User: The target is a DUF982 domain-containing protein from Mesorhizobium: MLRRRFNRTCLSPHDLDICERVFDQVCADEQLDPLDPDTEILAVMVVAIFRNAHTSERELLEAVRSRRQKVAGTAH

The starting antibody Fv is: VH: QVQLVQSGAEVKKPGASVKVSCKASGYTFTSYLINWVRQAPGQGLEWMGWIARKFGVTDYAQKVQGRVTMTADTSTSTAYMDLRSLRSDDTAVYYCARAASRKSHASLGVWGQGTTVTVSS VL: DIVMTQTPLSLSVTPGQPASISCKSSQSLLFSDGNTQLYWYLQKPGQPPQLLIYEVSNRASGVPDRFSGSGSGTDFTLKISRVEAEDVGIYYCMQAVQLPYTFGQGTKVEIK

Modelled complex:
């Protein structure tokens, strides 16, 4: 039986809801204004991580947090 | 006040292209998806696609895939729908619509006034 | 694509009387988060559609309480307890559980 594994190039409405909630939470964690144009980079990164892995909301949040900690550590 | 204002009516010949604009005001443009929905004369509503500019996501209905491009210009808070290789059955009123809230992308609570596109030989 | 089927396609109602519109989907509209992704819109003559009901039974802002939605799974109903002249137009159900979003054919409501 072949239930097609989801091709992450096309996001369902549910998938985008997950990405938006994770983006909002990371903005809150880092005291970023989610309306600031500079947060677009974070928003795109959330989607990229989601597309590369089959993740729950919790797993996506953790992966984004981990990536953000590494970026912050290397920015200096 | 939240508002979507669309460009004026267009008359086109088969094979041409049309680009409909949808200017947003009264809210943070990039925080909401813009959907495009069309309605042929005397017919029902047909979803064409959406753009989530902040996330870099676009999705199109299969019927128009390959002929449509949806874009957004954040500096002018304007969304665009470019439909190419027009056919007579593309004659319709084209609407842009925004969700009522960020938490429900599908609750299309804000609609533009519509743009009539007529494709005739 | 999920097919949305409305009945009746046309309804003529005496003012003050109730009206009921059925919407059936070809697949369950229950989303993985437990919410059911069924929406109702009204398109008044010469106007764009307007949101009436979101997620089966929730009235959108400014929608009078004579409008109510119900249903689950694949079977949904919009009811108008007392039809008024301003309720004239075409009513559409829409599913949003998957892309493409799809609408019912519409139900035209008129006053007789």
């Amino acid at each position: 039986m072949l239930r097609r594994r989801f091709n992450r190039t096309c996001l369902s409405p549910h998938d985008l809801d997950i990405c938006e909630r994770v983006f909002d939470q990371v903005c809150a964690d880092e005291q970023l204004d989610p309306l600031d144009p500079d947060t677009e980079i974070l928003a795109v990164m959330v989607v990229a991580i989601f597309r590369n892995a089959h993740t729950s909301e919790r797993e996506l949040l953790e992966a984004v947090r981990s990536r953000r900690q590494k970026v912050a550590g290397t920015a200096h | 006040q939240v508002q979507l204002v669309q460009s004026g009516a267009e008359v086109k010949k088969p094979g041409a292209s049309v680009k409909v604009s949808c200017k947003a005001s009264g809210y943070t443009f990039t925080s909401y998806l813009i959907n495009w929905v069309r309605q042929a004369p005397g017919q029902g509503l047909e979803w064409m696609g959406w753009i989530a500019r902040k996330f870099g996501v676009t999705d199109y209905a299969q019927k128009v895939q390959g002929r449509v491009t949806m874009t957004a210009d954040t500096s002018t808070s304007t969304a665009y729908m470019d439909l190419r290789s027009l056919r007579s059955d593309d004659t319709a009123v084209y609407y842009c619509a925004r969700a009522a809230s960020r938490k429900s992308h599908a609750s299309l609570g804000v609609w533009g006034q519509g743009t009539t596109v007529t494709v005739s030989s | 694509d999920i097919v949305m089927t409305q009945t009746p396609l046309s309804l003529s109602v005496t003012p003050g009387q109730p009206a009921s519109i059925s919407c059936k989907s070809s697949q369950s509209l229950l989303f993985s988060d437990g919410n059911t992704q069924l929406y109702w819109y009204l398109q008044k003559p010469g106007q764009p559609p307007q949101l009436l009901i979101y997620e089966v039974s929730n009235r959108a802002s400014g929608v009078p309480d004579r409008f109510s939605g119900s249903g689950s799974g694949t079977d949904f109903t919009l009811k108008i307890s007392r039809v008024e002249a301003e309720d004239v137009g075409i009513y559409y159900c829409m599913q949003a559980v998957q892309l493409p979003y799809t609408f019912g054919q519409g139900t035209k409501v008129e006053i007789k």

Where does it sit?

Expert: It covers a mostly helical site. The heavy chain (HC) meets target L11, P13, L16, F23, A43 and V47, along with acidic D17, E20, D24 and E40. The light chain (LC) meets target P13 and H14. Numbering is sequential along each chain. All structures here, and all gains, losses and neutral effects, are computed rather than measured.

User: Each step is compared with the best design so far, the reference. What does HC K54Q/V57Y do?

Expert: The predicted effect is strongly negative. In the reference, HC K54 lies against target F23 and A43 and hydrogen-bonds to T39 and the P34 backbone, while HC V57 touches target L11 and V47. The variant has no reliable pose, and neither mutation can be blamed alone.

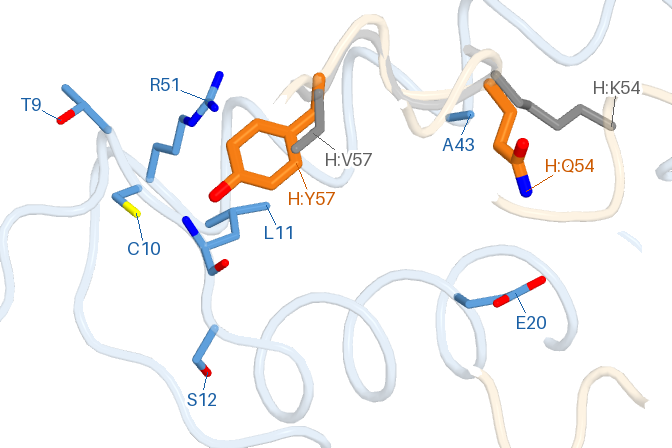
HC K54Q/V57Y is overlaid on the reference pose near target L11, E20 and A43, with old side chains gray, new ones orange and target residues blue. Only one of the repeated predictions is pictured each time, with dashes for its possible hydrogen bonds; the discussion ignores those that don't recur across predictions.

User: What about HC W50I?

Expert: This has a large negative predicted effect. HC W50 rests on target P13 and L16. The variant cannot be placed with confidence, but isoleucine may be too short to cover that surface.

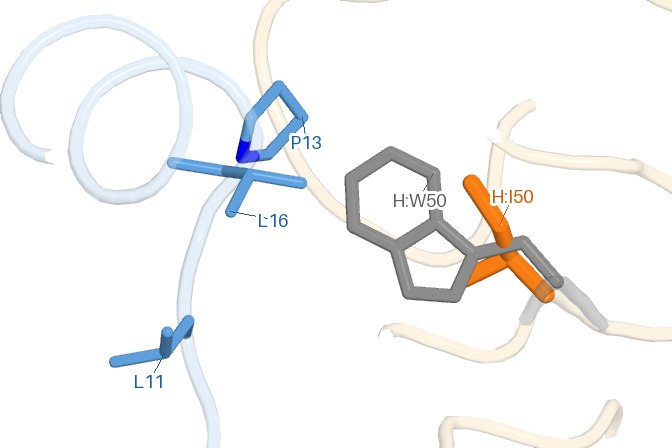
HC W50I is overlaid on the reference pose beside target L11, P13 and L16.

User: And LC L99V?

Expert: The prediction is negative. Leucine packs against target P13, whereas the shorter valine only grazes it, which may explain the decline. HC F55 also loses contact with target F23.

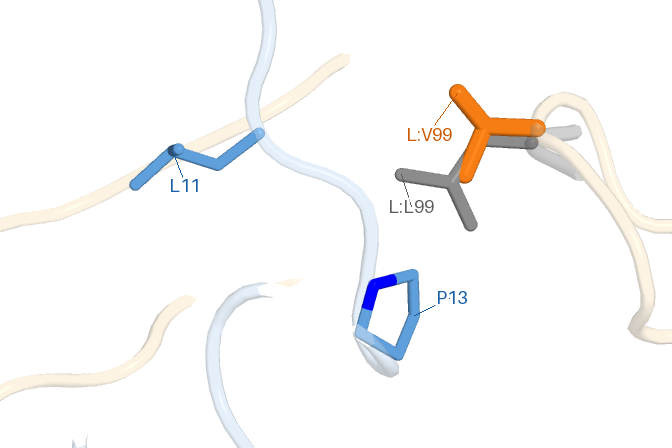
LC L99V is shown with target L11 and P13.

User: How does HC F55M fare?

Expert: Its predicted effect is sharply negative. HC F55 nestles among target L16, E20, F23, A43 and V47. Methionine's placement is uncertain, but being hydrophobic is apparently not enough here.

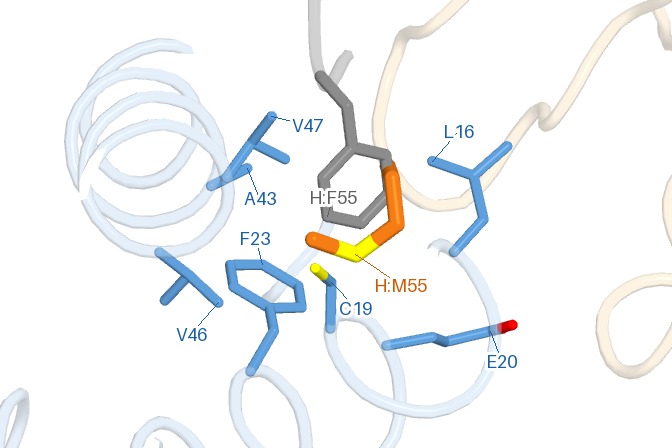
HC F55M appears among target L16, F23, A43 and V47.

User: What happens with HC L33F/V57F?

Expert: The pair is predicted to be strongly negative. HC L33 touches target L16, and HC V57 touches target L11 and V47; no dependable pose emerges with the two rings. Both steps with an aromatic at HC 57 fare badly, suggesting crowding, though neither isolates it.

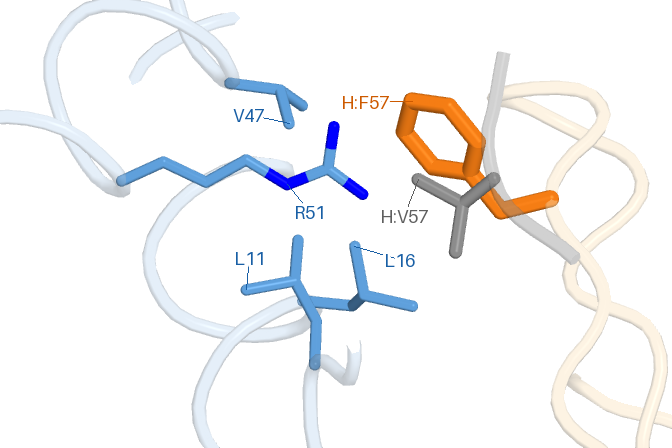
HC V57F is shown near target L11, L16, V47 and R51.

User: And HC R102K with LC Y101K?

Expert: The predicted effect is negative. HC R102 forms salt bridges with target E20 and D24, and LC Y101 lies on target P13. The lysines have no trustworthy modelled contacts, so the cause is unclear.

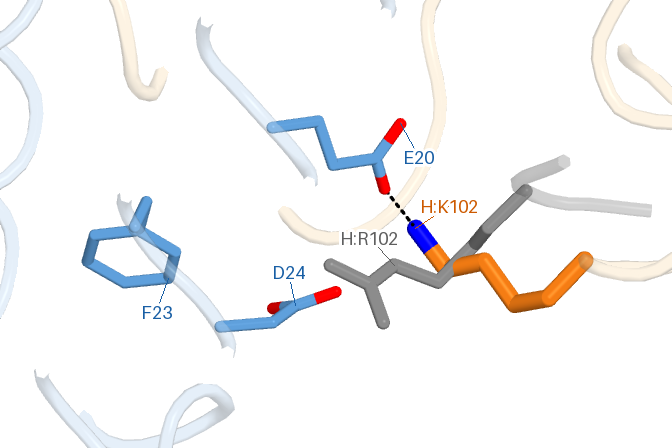
HC R102K appears with target E20, F23 and D24.

User: What does HC R102G do alone?

Expert: It is predicted to be neutral, so the reference stays. Glycine gives up both salt bridges and only brushes target E20. New contacts may compensate: HC W50 reaches target S12, and the LC A96 backbone hydrogen-bonds to target H14.

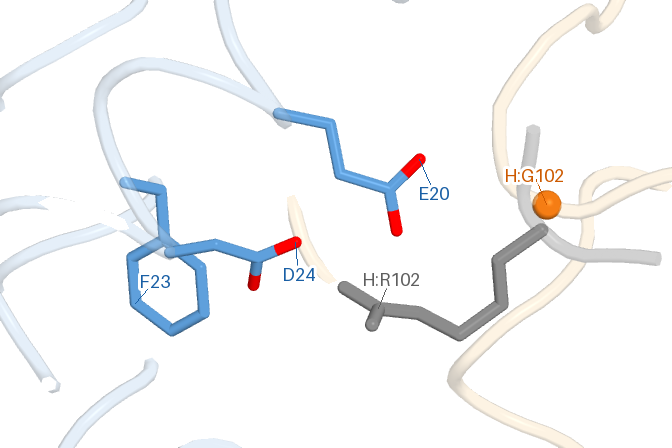
HC R102G is shown beside target E20, F23 and D24.

User: What happens with HC F55H?

Expert: The predicted effect is strongly negative. Phenylalanine sits against target L16, E20, F23, A43 and V47, while the histidine variant cannot be reliably placed. Histidine keeps a ring, but it is probably too small and polar for this mostly hydrophobic patch.

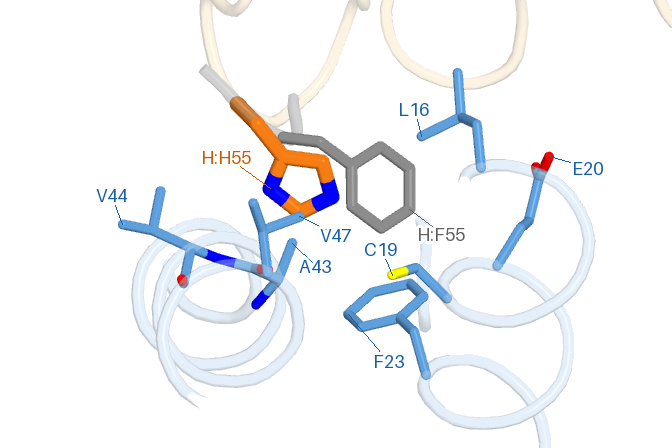
HC F55H is overlaid on the reference pose among target L16, E20, F23, A43 and V47.

User: How about LC S32D?

Expert: The prediction is essentially unchanged, and the mutation is not kept. Serine and aspartate both hydrogen-bond to target H14, so the charge seems to add little.

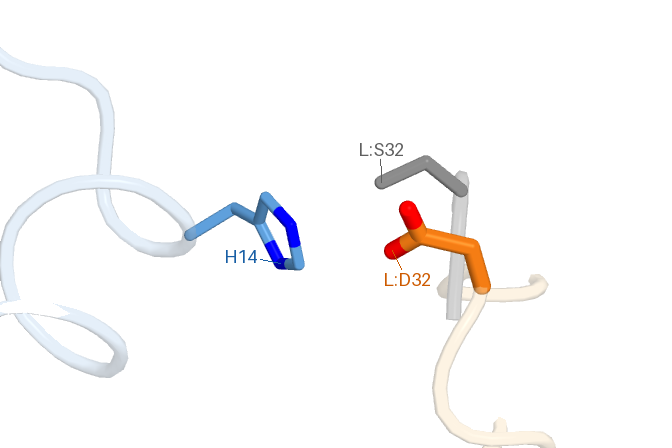
LC S32D appears next to target H14.

User: What about HC W50Y?

Expert: The predicted effect is positive, making this the new reference. Tyrosine keeps the packing against target P13 and L16 and adds a hydrogen bond to the target L11 backbone, a plausible source of the gain.

Elsewhere, HC L33 reaches target P13, LC L99 reaches target S12, and the LC A96 backbone bonds to target H14. HC F55 loses target F23, so that contact appears dispensable.

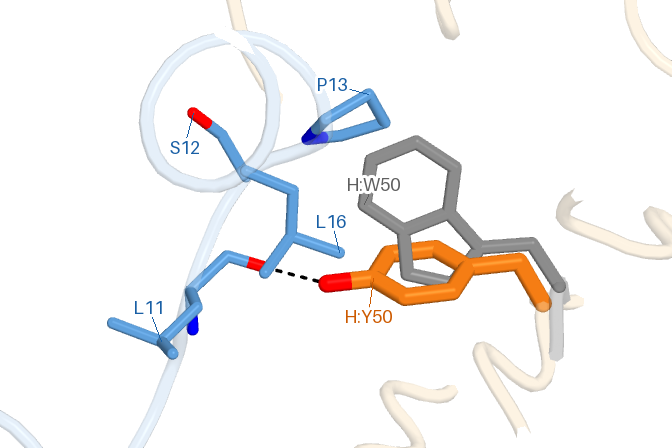
HC W50Y is shown with target L11, S12, P13 and L16.

User: With HC Y50 in place, what does HC R102A do?

Expert: The predicted effect is neutral, and arginine stays. Alanine loses the salt bridges to target E20 and D24 and the packing on target L35, hardly reaching E20. As with glycine, this suggests the bridges bring little net benefit.

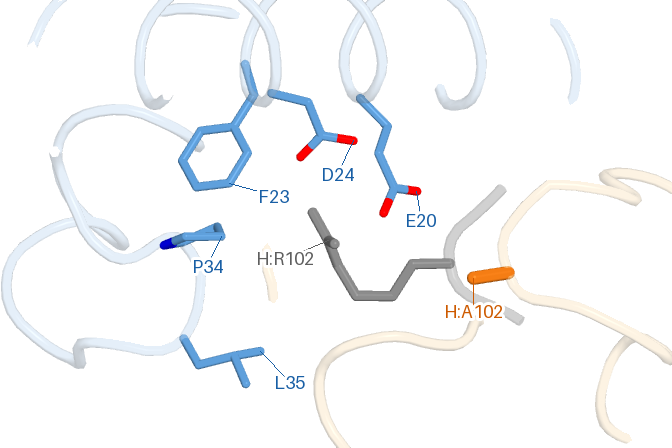
HC R102A appears near target E20, D24 and L35.

User: And HC T30R?

Expert: This step comes out positive in the prediction and joins HC W50Y in the reference. Threonine has no lasting target contact. The longer arginine lies against target P37 and E40 and forms a salt bridge with E40, probably helping by extending the interface onto a complementary charge.

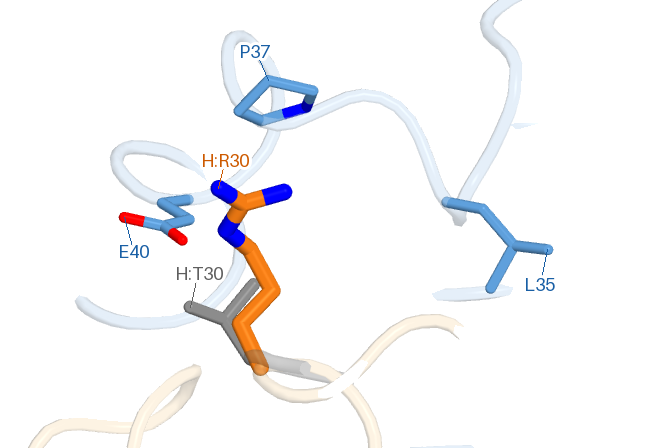
HC T30R is shown with target L35, P37 and E40.

User: What does HC F55R do?

Expert: A large negative effect is predicted. In the current reference, HC F55 contacts target L16, C19, E20, A43 and V47. Arginine yields no reliable pose; despite nearby target E20, this largely nonpolar patch probably accommodates a charge poorly.

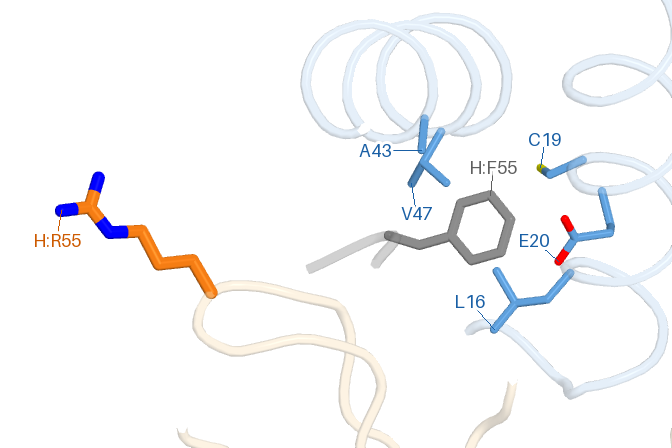
HC F55R is overlaid on the reference pose among target L16, C19, E20, A43 and V47.

User: And HC F55A with LC A96G?

Expert: Together their predicted effect is strongly negative, and the pose is uncertain. Alanine removes the ring from that same patch, while glycine may loosen the LC backbone that bonds to target H14. The other HC 55 variants point to the missing ring, but this step cannot separate the two.

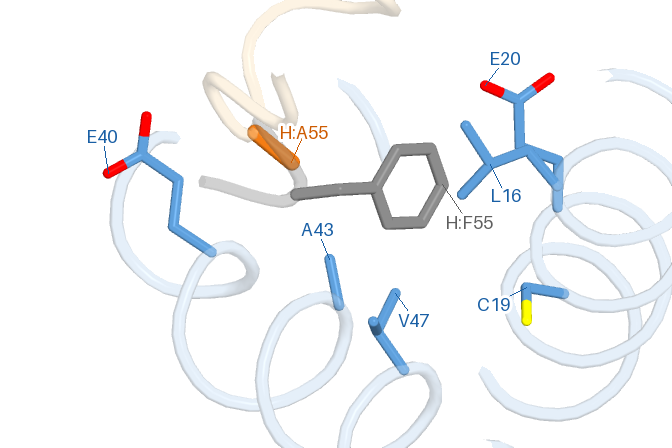
HC F55A appears among target L16, C19, A43 and V47.

User: What about HC L33V with LC Y101L?

Expert: The predicted effect is positive, and both enter the reference. HC L33 contacts target P13 and L16, whereas valine only skims L16. Leucine at LC 101 keeps tyrosine's contact with target P13.

Around them, HC A106 gains target P13, LC L99 gains target L11, and LC D33 hydrogen-bonds to target H14. HC Y50 and LC L99 leave target P13, and LC A96 loses its bond to target H14. Smaller side chains may let the loops resettle, but these exchanges do not clearly explain the gain, and neither mutation earns separate credit.

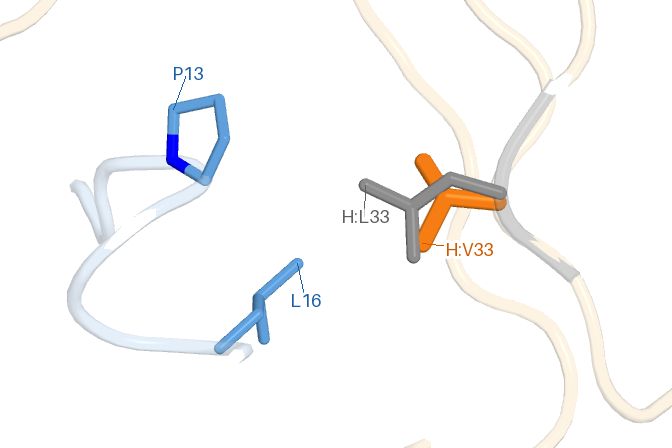
HC L33V is shown beside target P13 and L16.

User: Which design is best overall?

Expert: The one carrying HC T30R/L33V/W50Y and LC Y101L. Its predicted effect relative to the start is strongly positive, and its interface is confidently modelled.

Its sequence is: VH: QVQLVQSGAEVKKPGASVKVSCKASGYTFRSYVINWVRQAPGQGLEWMGYIARKFGVTDYAQKVQGRVTMTADTSTSTAYMDLRSLRSDDTAVYYCARAASRKSHASLGVWGQGTTVTVSS VL: DIVMTQTPLSLSVTPGQPASISCKSSQSLLFSDGNTQLYWYLQKPGQPPQLLIYEVSNRASGVPDRFSGSGSGTDFTLKISRVEAEDVGIYYCMQAVQLPLTFGQGTKVEIK

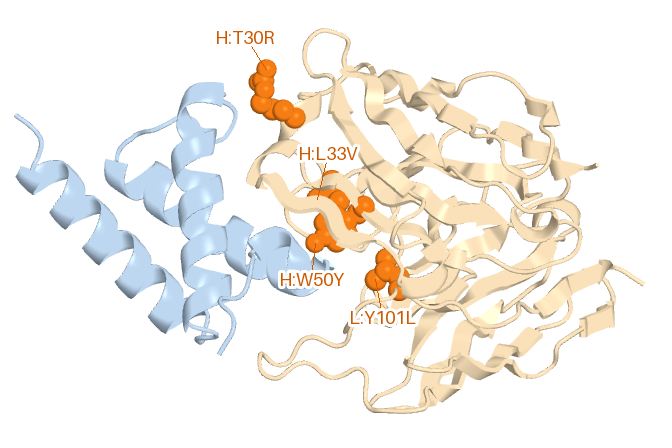
The whole final complex shows the target in pale blue, the binder in pale orange and the side chains that differ from the start as orange spheres.

User: What does this target want from a binder?

Expert: The predictions favor phenylalanine at HC 55, against target C19, E20, A43 and V47, and tyrosine at HC 50, covering target L16 and bonding to the L11 backbone. Aliphatic side chains surround them: HC V57 on target L11 and V47, LC L99 on target L11 and S12, and LC L101 on target P13, the latter favored jointly with HC V33.

At the edge, they favor arginine at HC 30 facing target E40, while HC 102 tolerates glycine or alanine and LC 32 accepts serine or aspartate. They disfavor replacing HC F55, isoleucine at HC 50 and valine at LC 99. Aromatics at HC 57 and lysine at LC 101 also look risky, though that evidence comes only from paired mutations.